# Reading the interface between a nanobody and KhpA

The target is the RNA-binding protein KhpA, or a domain of it: MADIKALITTVVTPLVQYPDDIKVDFKETTRYLEYNLTVNPEDIGRVIGRQGRVASAIRTIVYSVRVSGPKRVRLTIEDGQQKNS

The starting binder is a 124-residue nanobody: EVQLLESGGGLVQPGGSLRLSCAASGFTFRKNFMSWVRQAPGKGPEWVSGISAKGASAYYARSVEGRFTISRDNSKNTLYLQMNSLRAEDTAVYYCAKNLILDLESGEFYSKHRGQGTLVTVSS

Co-folded model of the target and the binder:
Amino acid sequence: MADIKALITTVVTPLVQYPDDIKVDFKETTRYLEYNLTVNPEDIGRVIGRQGRVASAIRTIVYSVRVSGPKRVRLTIEDGQQKNS
Amino acid sequence: EVQLLESGGGLVQPGGSLRLSCAASGFTFRKNFMSWVRQAPGKGPEWVSGISAKGASAYYARSVEGRFTISRDNSKNTLYLQMNSLRAEDTAVYYCAKNLILDLESGEFYSKHRGQGTLVTVSS
Repeated sequence: MADIKALITTVVTPLVQYPDDIKVDFKETTRYLEYNLTVNPEDIGRVIGRQGRVASAIRTIVYSVRVSGPKRVRLTIEDGQQKNS
Repeated sequence: EVQLLESGGGLVQPGGSLRLSCAASGFTFRKNFMSWVRQAPGKGPEWVSGISAKGASAYYARSVEGRFTISRDNSKNTLYLQMNSLRAEDTAVYYCAKNLILDLESGEFYSKHRGQGTLVTVSS
């Protein structure tokens, strides 16, 4: 059984300047095993990479993992701009 | 509140150039990664370009790299997109965007905040 949350964290940690701001949230829906990766706003460009190459590589690695059952993995990546207080 | 106001769109011939501007307010612009997103008629949103908060790193979709240049002026809270060598397929409403979301299932980019957009039409 693959630990996709841990895989995402492991792949992303060396790419970012602010690893303590990495958050991976998991939610299971009827059709998806949904993972939401949040990174520091200074790091979102590093996660996308030139021409999207880094994001494409992350997708390839994460989506190569076999999961049991009928549900598909869905990964979203966003920056964490929630500190406006 | 967050406000983003795009301008500079218009009608241009293939091979032409346009410069888009986005005036930002209601948040600390200089601390935010900013993007341009476009939406062609009848299609989903497409991420075009992004730029780091300090402007040190710029990123481009494969479809526009080499032709478009993103820049920002943090003293004026303004984001720019210089578009050269325009093609018919660049026709779209262009949006200035904050808080980028990338859906790796679909490959599509979204944002939590965007302006009303500015229309770019590339036609002979």

The site spans a helical surface of KhpA, including Ile44, Gly45, Ile48 and Arg59, and a strand running through Leu75, Ile77, Glu78 and Asp79. The nanobody's CDR3 loop pairs backbone to backbone with that strand, while CDR1 and CDR2 rest near target Gly45. Numbering is sequential along each chain and follows no antibody scheme.

All structures and binding effects here are computed predictions, not measurements. Each mutant is made from, and compared with, the current lead, which at first is the starting nanobody.

## CDR3 beside the target's Glu78 and Asp79

Which is predicted to bind more tightly, the I101R mutant or the current lead? The current lead. Ile101 in CDR3 only grazes target Ile77 and Glu78, whereas arginine lies against Glu78 and forms a salt bridge with it. These contacts do not explain the loss, but they show that pairing opposite charges is no guarantee of a gain.

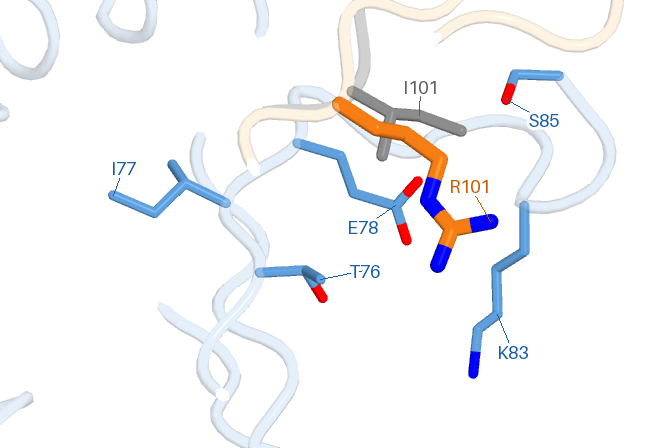
I101R near target Ile77 and Glu78, with the old side chain gray, the new one orange and target residues blue. Only one of the repeated predictions is pictured each time, with dashes for its possible hydrogen bonds; the description keeps to bonds found in a majority of the models.

Is N99G a gain, a loss or a wash? A predicted loss. Asn99 in CDR3 hydrogen-bonds to target Asp79, which glycine hardly reaches. Binder Leu100 picks up contacts with target Ile48 and Asp79, but these apparently do not make up for the missing amide or a more flexible backbone.

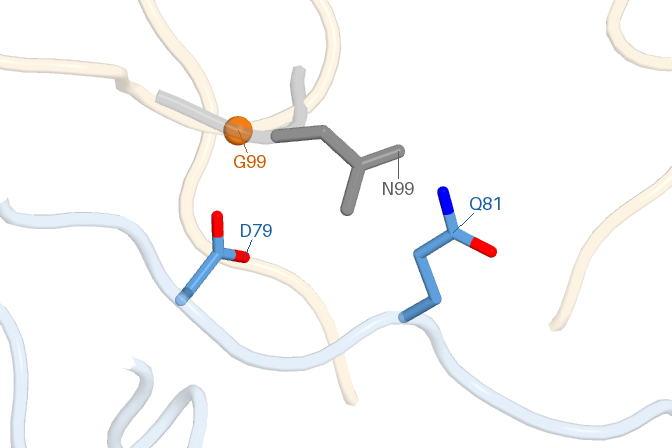
N99G beside target Asp79 and Gln81.

What happens to binding with N99K? It is predicted to weaken. Lysine might seem a natural partner for target Asp79, yet the mutant cannot be placed reliably on KhpA. Taken with the glycine result, this suggests that the short, hydrogen-bonding asparagine fits better than either a long charged side chain or none.

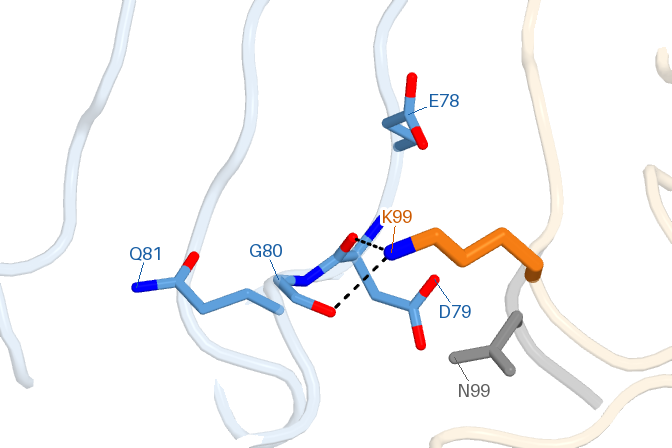
N99K with target Glu78, Asp79 and Gln81.

## CDR2 and CDR3 at the helical surface

Does G107M make the nanobody stick better? Yes, predicted binding improves. Gly107 in CDR3 has no lasting contact with the target, while methionine rests against target Arg59. Arginine has a hydrocarbon stem beneath its charged tip, and covering it with a flexible, nonpolar side chain plausibly supplies the gain. This mutant becomes the current lead.

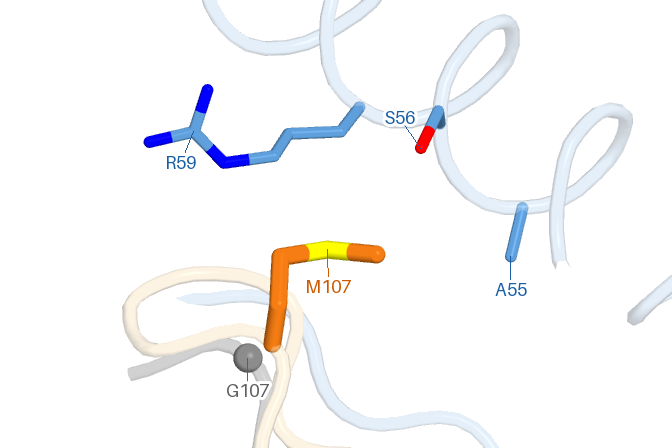
G107M near target Ala55, Ser56 and Arg59.

Is K54R an upgrade or a downgrade? Neither; the prediction is a sideways move. Lys54 in CDR2 skims target Glu42, and arginine skims both Glu42 and Tyr18. Binder Asn99 also shifts its hydrogen bond from target Asp79 to Gln81. Exchanging positive residues at the fringe seems to matter little, and lysine stays.

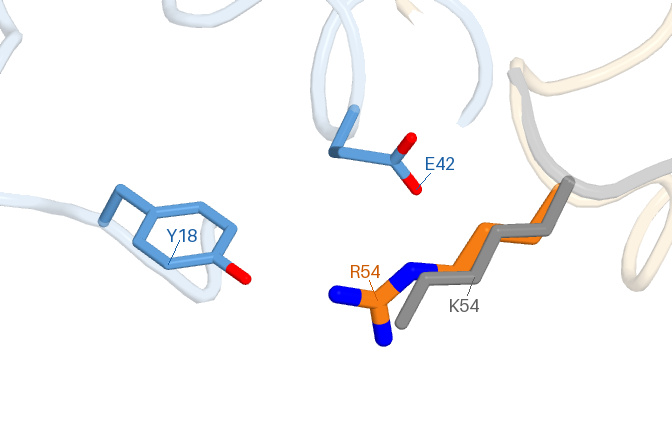
K54R near target Tyr18 and Glu42.

Does L104R weaken or strengthen the association? It greatly weakens the modelled association. Leu104 in CDR3 nestles among target Arg59, Leu75 and Ile77, with its backbone hydrogen-bonded to Arg59 and Leu75. The mutant has no dependable bound arrangement, probably because it brings a positive charge into a largely nonpolar hollow beside another arginine.

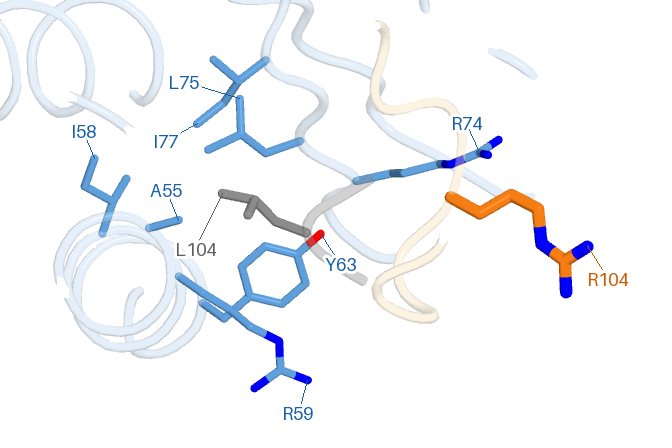
L104R laid onto the earlier design's pose, among target Arg59, Leu75 and Ile77.

Between the S57E mutant and the current lead, which is expected to bind more tightly? The mutant. Ser57 in CDR2 has no steady partner, but the longer, negative glutamate forms a salt bridge with target Arg46. That pairing appears to outweigh a lost hydrogen bond between binder Arg62 and target Gln51. S57E joins G107M in the current lead.

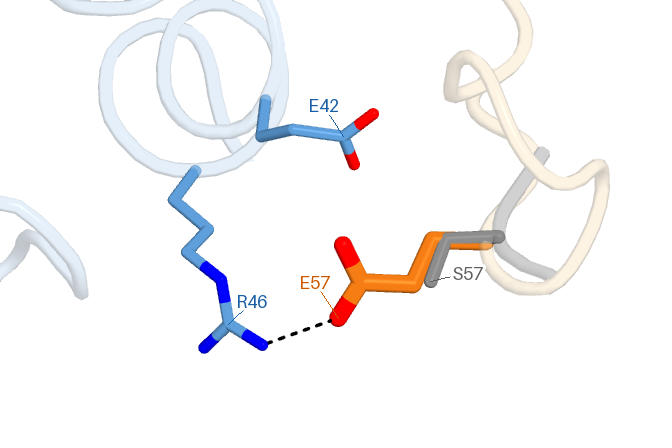
S57E near target Glu42 and Arg46.

Gain, loss or wash for F109Y? A predicted wash. Either ring at this CDR3 position leans on target Ile48, so the added hydroxyl seems to offer little. Binder Tyr59 loses its contact with target Gly49, and the current lead keeps Phe109.

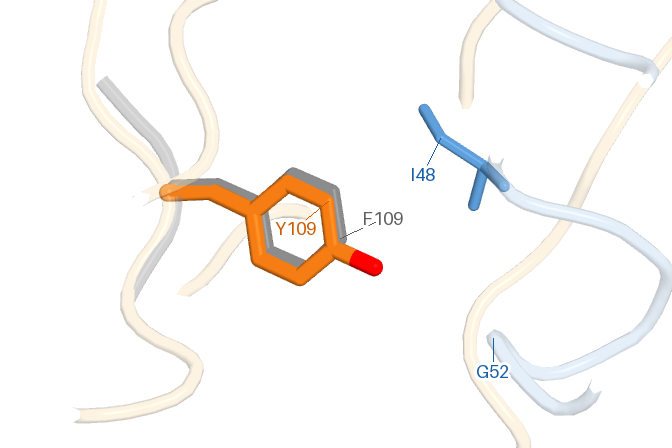
F109Y beside target Ile48 and Gly52.

## The strand edge and the rim at target Glu42

What happens if we go with L102S? Predicted binding gets much weaker. Leu102 in CDR3 pairs its backbone with that of target Ile77, and the serine mutant yields no trustworthy complex. Serine could make the same backbone bond, so the leucine side chain may help by shaping the loop or sheltering that bond from water.

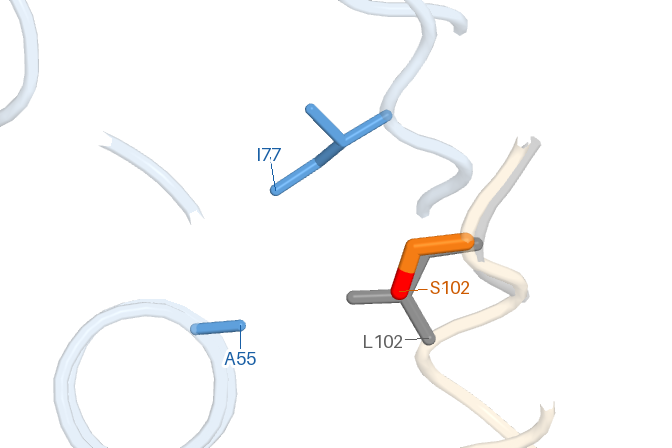
L102S near target Ala55 and Ile77.

Does A53K help the nanobody hold on? No, it makes predicted binding worse. Ala53 in CDR2 just brushes target Glu42, while lysine presses against it without forming a salt bridge. Binder Trp47 also gains contact with target Ile48. The added contacts leave the decline unexplained.

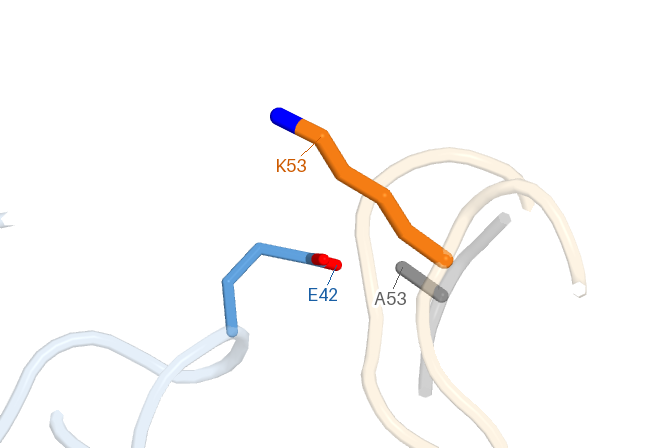
A53K beside target Glu42.

Are R30S, S52N and F109Y together an upgrade or a downgrade? Neither, as computed binding is about the same. Binder position 30 in CDR1 has no stable contact before or after, Asn52 in CDR2 gains only a glancing touch on target Glu42, and binder Tyr109 keeps the contact with target Ile48. The current lead is unchanged.

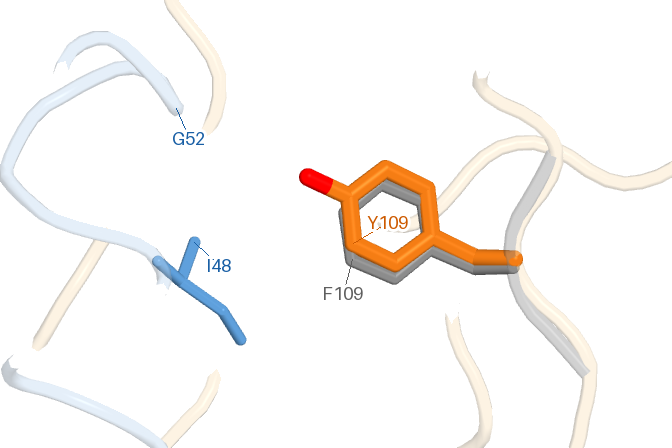
F109Y from the combined mutant, near target Ile48 and Gly52.

Does L104Y weaken or strengthen the association? It is predicted to weaken it severely. Tyrosine keeps leucine's backbone bonds and its contacts with target Ala55, Arg59, Leu75 and Ile77, and also reaches target Ile58 and Tyr63. Binder Leu102 now rests on target Ile77 too. The wider contact may reflect crowding: both arginine and tyrosine are larger and more polar than the leucine this hollow seems to prefer.

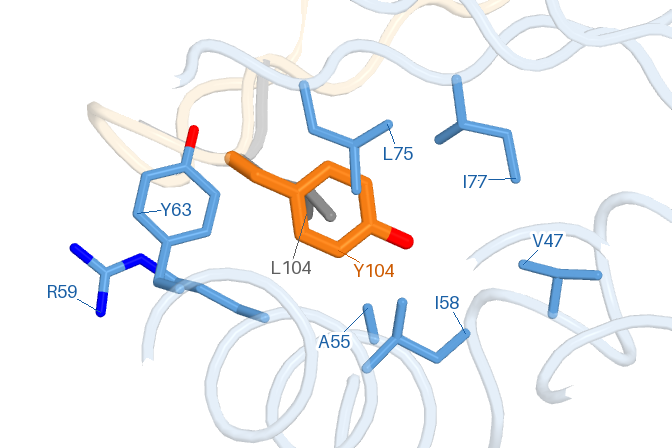
L104Y among target Ala55, Ile58, Arg59, Tyr63, Leu75 and Ile77.

Which is predicted to hold the target more tightly, the K112N mutant or the current lead? The current lead. Lys112 in CDR3 forms a salt bridge with target Glu78, whereas the shorter, neutral asparagine merely grazes target Lys83. Losing the charge pair is the likely cause, though binder Tyr59 also slips off target Gly49.

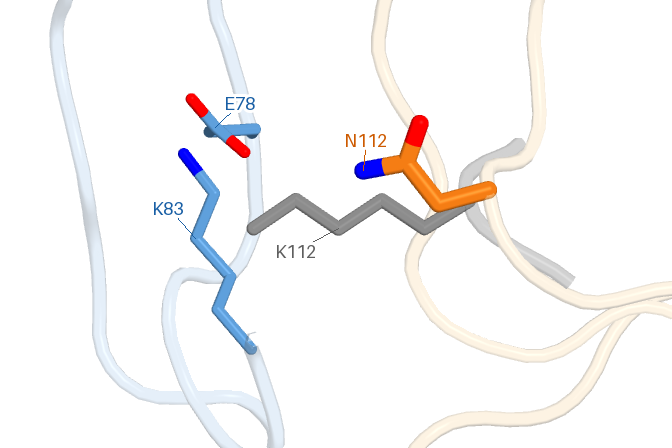
K112N near target Glu78 and Lys83.

## Across CDR1, CDR2 and CDR3

Do F33Y, A56D and M107G add up to a gain, a loss or a wash? A large predicted loss. In CDR1, Tyr33 covers target Ile44 and Gly45 as phenylalanine does, and position 56 in CDR2 remains without a steady partner. Binder Gly107 gives up the contact with target Arg59.

Elsewhere, binder Glu105 loses its backbone hydrogen bond to target Arg59 and trades a salt bridge with target Arg74 for simple packing. Binder Tyr60 loses its backbone pairing with target Gln51. Removing methionine probably contributes, but the size of the loss cannot be pinned on any one substitution.

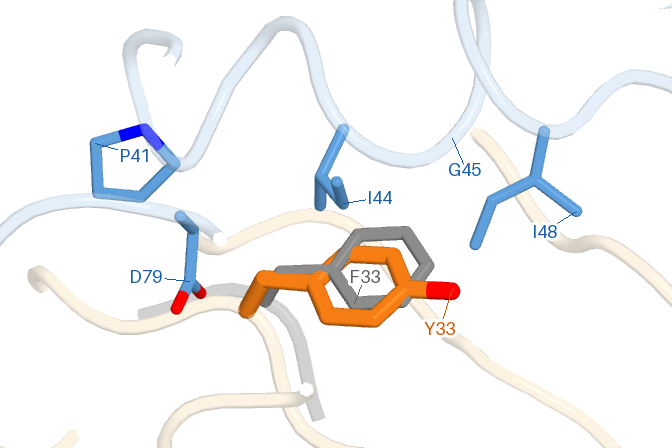
F33Y from the combined mutant, near target Pro41, Ile44 and Gly45.

What does L100S do to binding? Predicted binding falls sharply. Leu100 in CDR3 lies against target Ile48 while pairing its backbone with target Asp79, linking the helical surface to the strand. With serine, the position of the nanobody becomes uncertain. A small polar side chain presumably cannot replace that hydrophobic support.

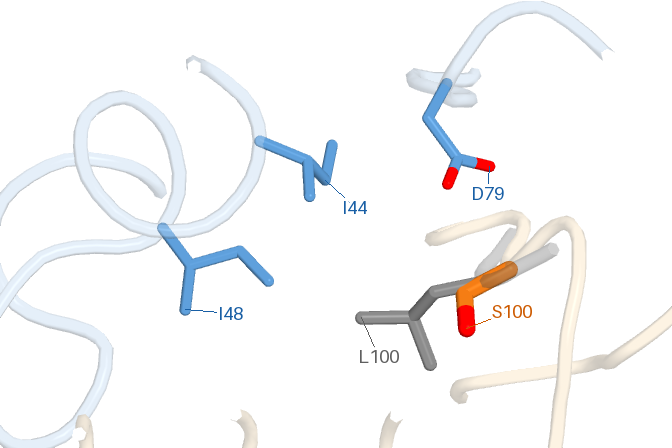
L100S with target Ile44, Ile48 and Asp79.

Do A53G, N99G and M107G together make the nanobody stick better? No, predicted binding stays roughly where it is. Binder Gly53 still skims target Glu42, Gly99 loses the hydrogen bond to target Asp79, and Gly107 leaves target Arg59. Backbone bonds from binder Tyr60 and Glu105 disappear as well.

Meanwhile, binder Lys112 gains packing against target Glu78, plus a salt bridge and a hydrogen bond with target Asp79. This may offset the losses, a reminder that substitutions need not act additively. The current lead stays.

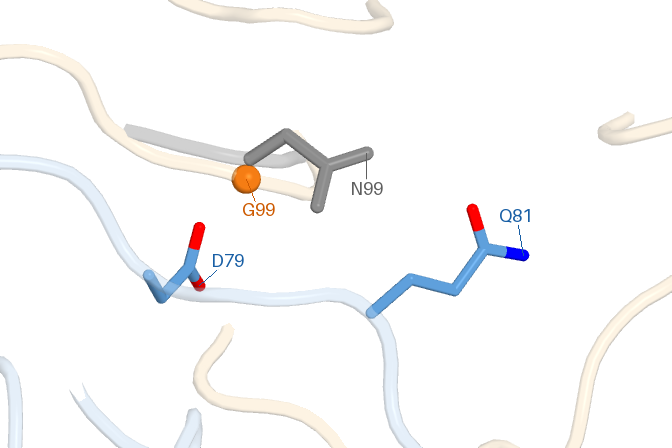
N99G from the combined mutant, beside target Asp79 and Gln81.

Is the mutant carrying S52N, A53G and A58T an upgrade or a downgrade? A predicted upgrade. All three sit in CDR2. Asn52 newly brushes target Glu42, Gly53 touches it as lightly as alanine does, and position 58 still has no lasting contact. Binder Glu105 loses its backbone bond to target Arg59. These contacts do not explain the gain, which might come from loop shape and belongs to the set as a whole. All three enter the current lead.

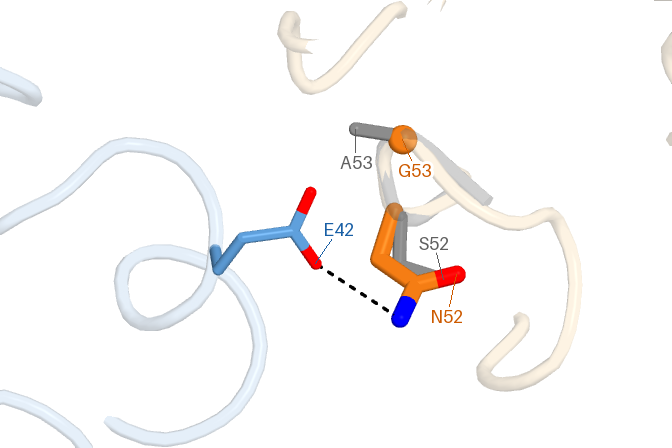
A53G and S52N beside target Glu42.

Do T28L, L100Y and M107E weaken or strengthen the association? They are predicted to weaken it greatly. Leu28 in CDR1 loses threonine's faint touch on target Ser85. Binder Tyr100 keeps leucine's contacts and adds target Ile44, while binder Glu107 replaces packing on target Arg59 with a salt bridge.

However, binder Glu105 loses its hydrogen bond to target Tyr32, binder Phe109 leaves target Ile48, and binder Lys112 loses its salt bridge to target Glu78. The combination may unsettle CDR3, though no single substitution can be blamed.

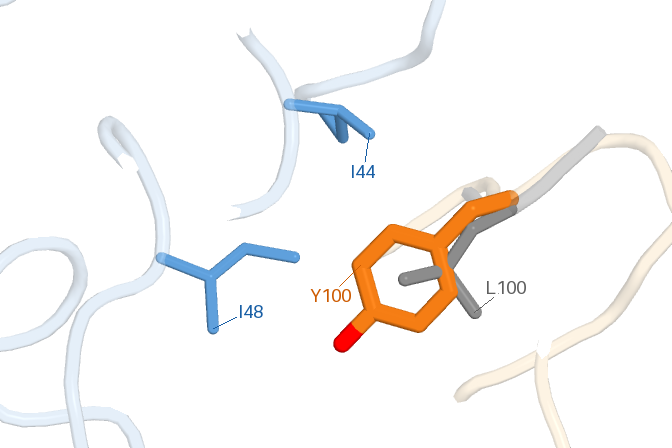
L100Y from the combined mutant, beside target Ile44 and Ile48.

Which is expected to bind more tightly, the F33W mutant or the current lead? The current lead. Phenylalanine and tryptophan at this CDR1 position both lie over target Ile44 and Gly45, so the contacts give no clear reason. The larger ring may fit less comfortably against the helix.

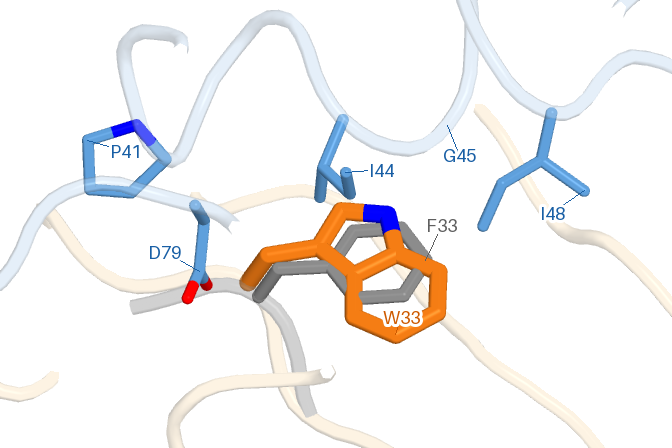
F33W near target Pro41, Ile44 and Gly45.

## The interface as a whole

The best design carries S52N, A53G, S57E, A58T and G107M. It is predicted to bind far better than the starting nanobody, with moderate confidence in the modelled interface.

Its sequence is: EVQLLESGGGLVQPGGSLRLSCAASGFTFRKNFMSWVRQAPGKGPEWVSGINGKGAETYYARSVEGRFTISRDNSKNTLYLQMNSLRAEDTAVYYCAKNLILDLESMEFYSKHRGQGTLVTVSS

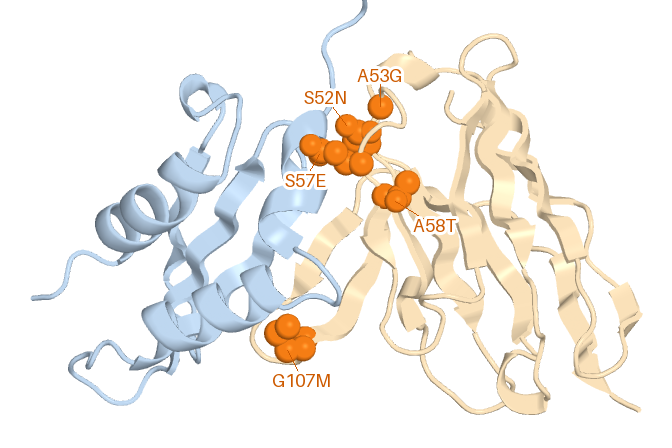
The final complex, with the target pale blue, the binder pale orange and side chains that differ from the start as orange spheres.

What, then, does KhpA want from a binder? The predictions favor a CDR3 that pairs its backbone with target Leu75, Ile77 and Asp79, with leucine at binder positions 104, 102 and 100. Around this core they favor a short amide at binder position 99 for target Asp79, lysine at 112 for target Glu78, and methionine at 107 against target Arg59. Either phenylalanine or tyrosine serves at binder position 109, over target Ile48.

In the other loops, they favor binder Phe33 over target Ile44 and Gly45, binder Glu57 opposite target Arg46, and the CDR2 set of Asn52, Gly53 and Thr58. They disfavor serine at binder positions 100 and 102, larger or charged side chains at 104, and tryptophan at 33. They also disfavor the positive residues tried at binder positions 53, 99 and 101, even though each has an acidic target residue nearby.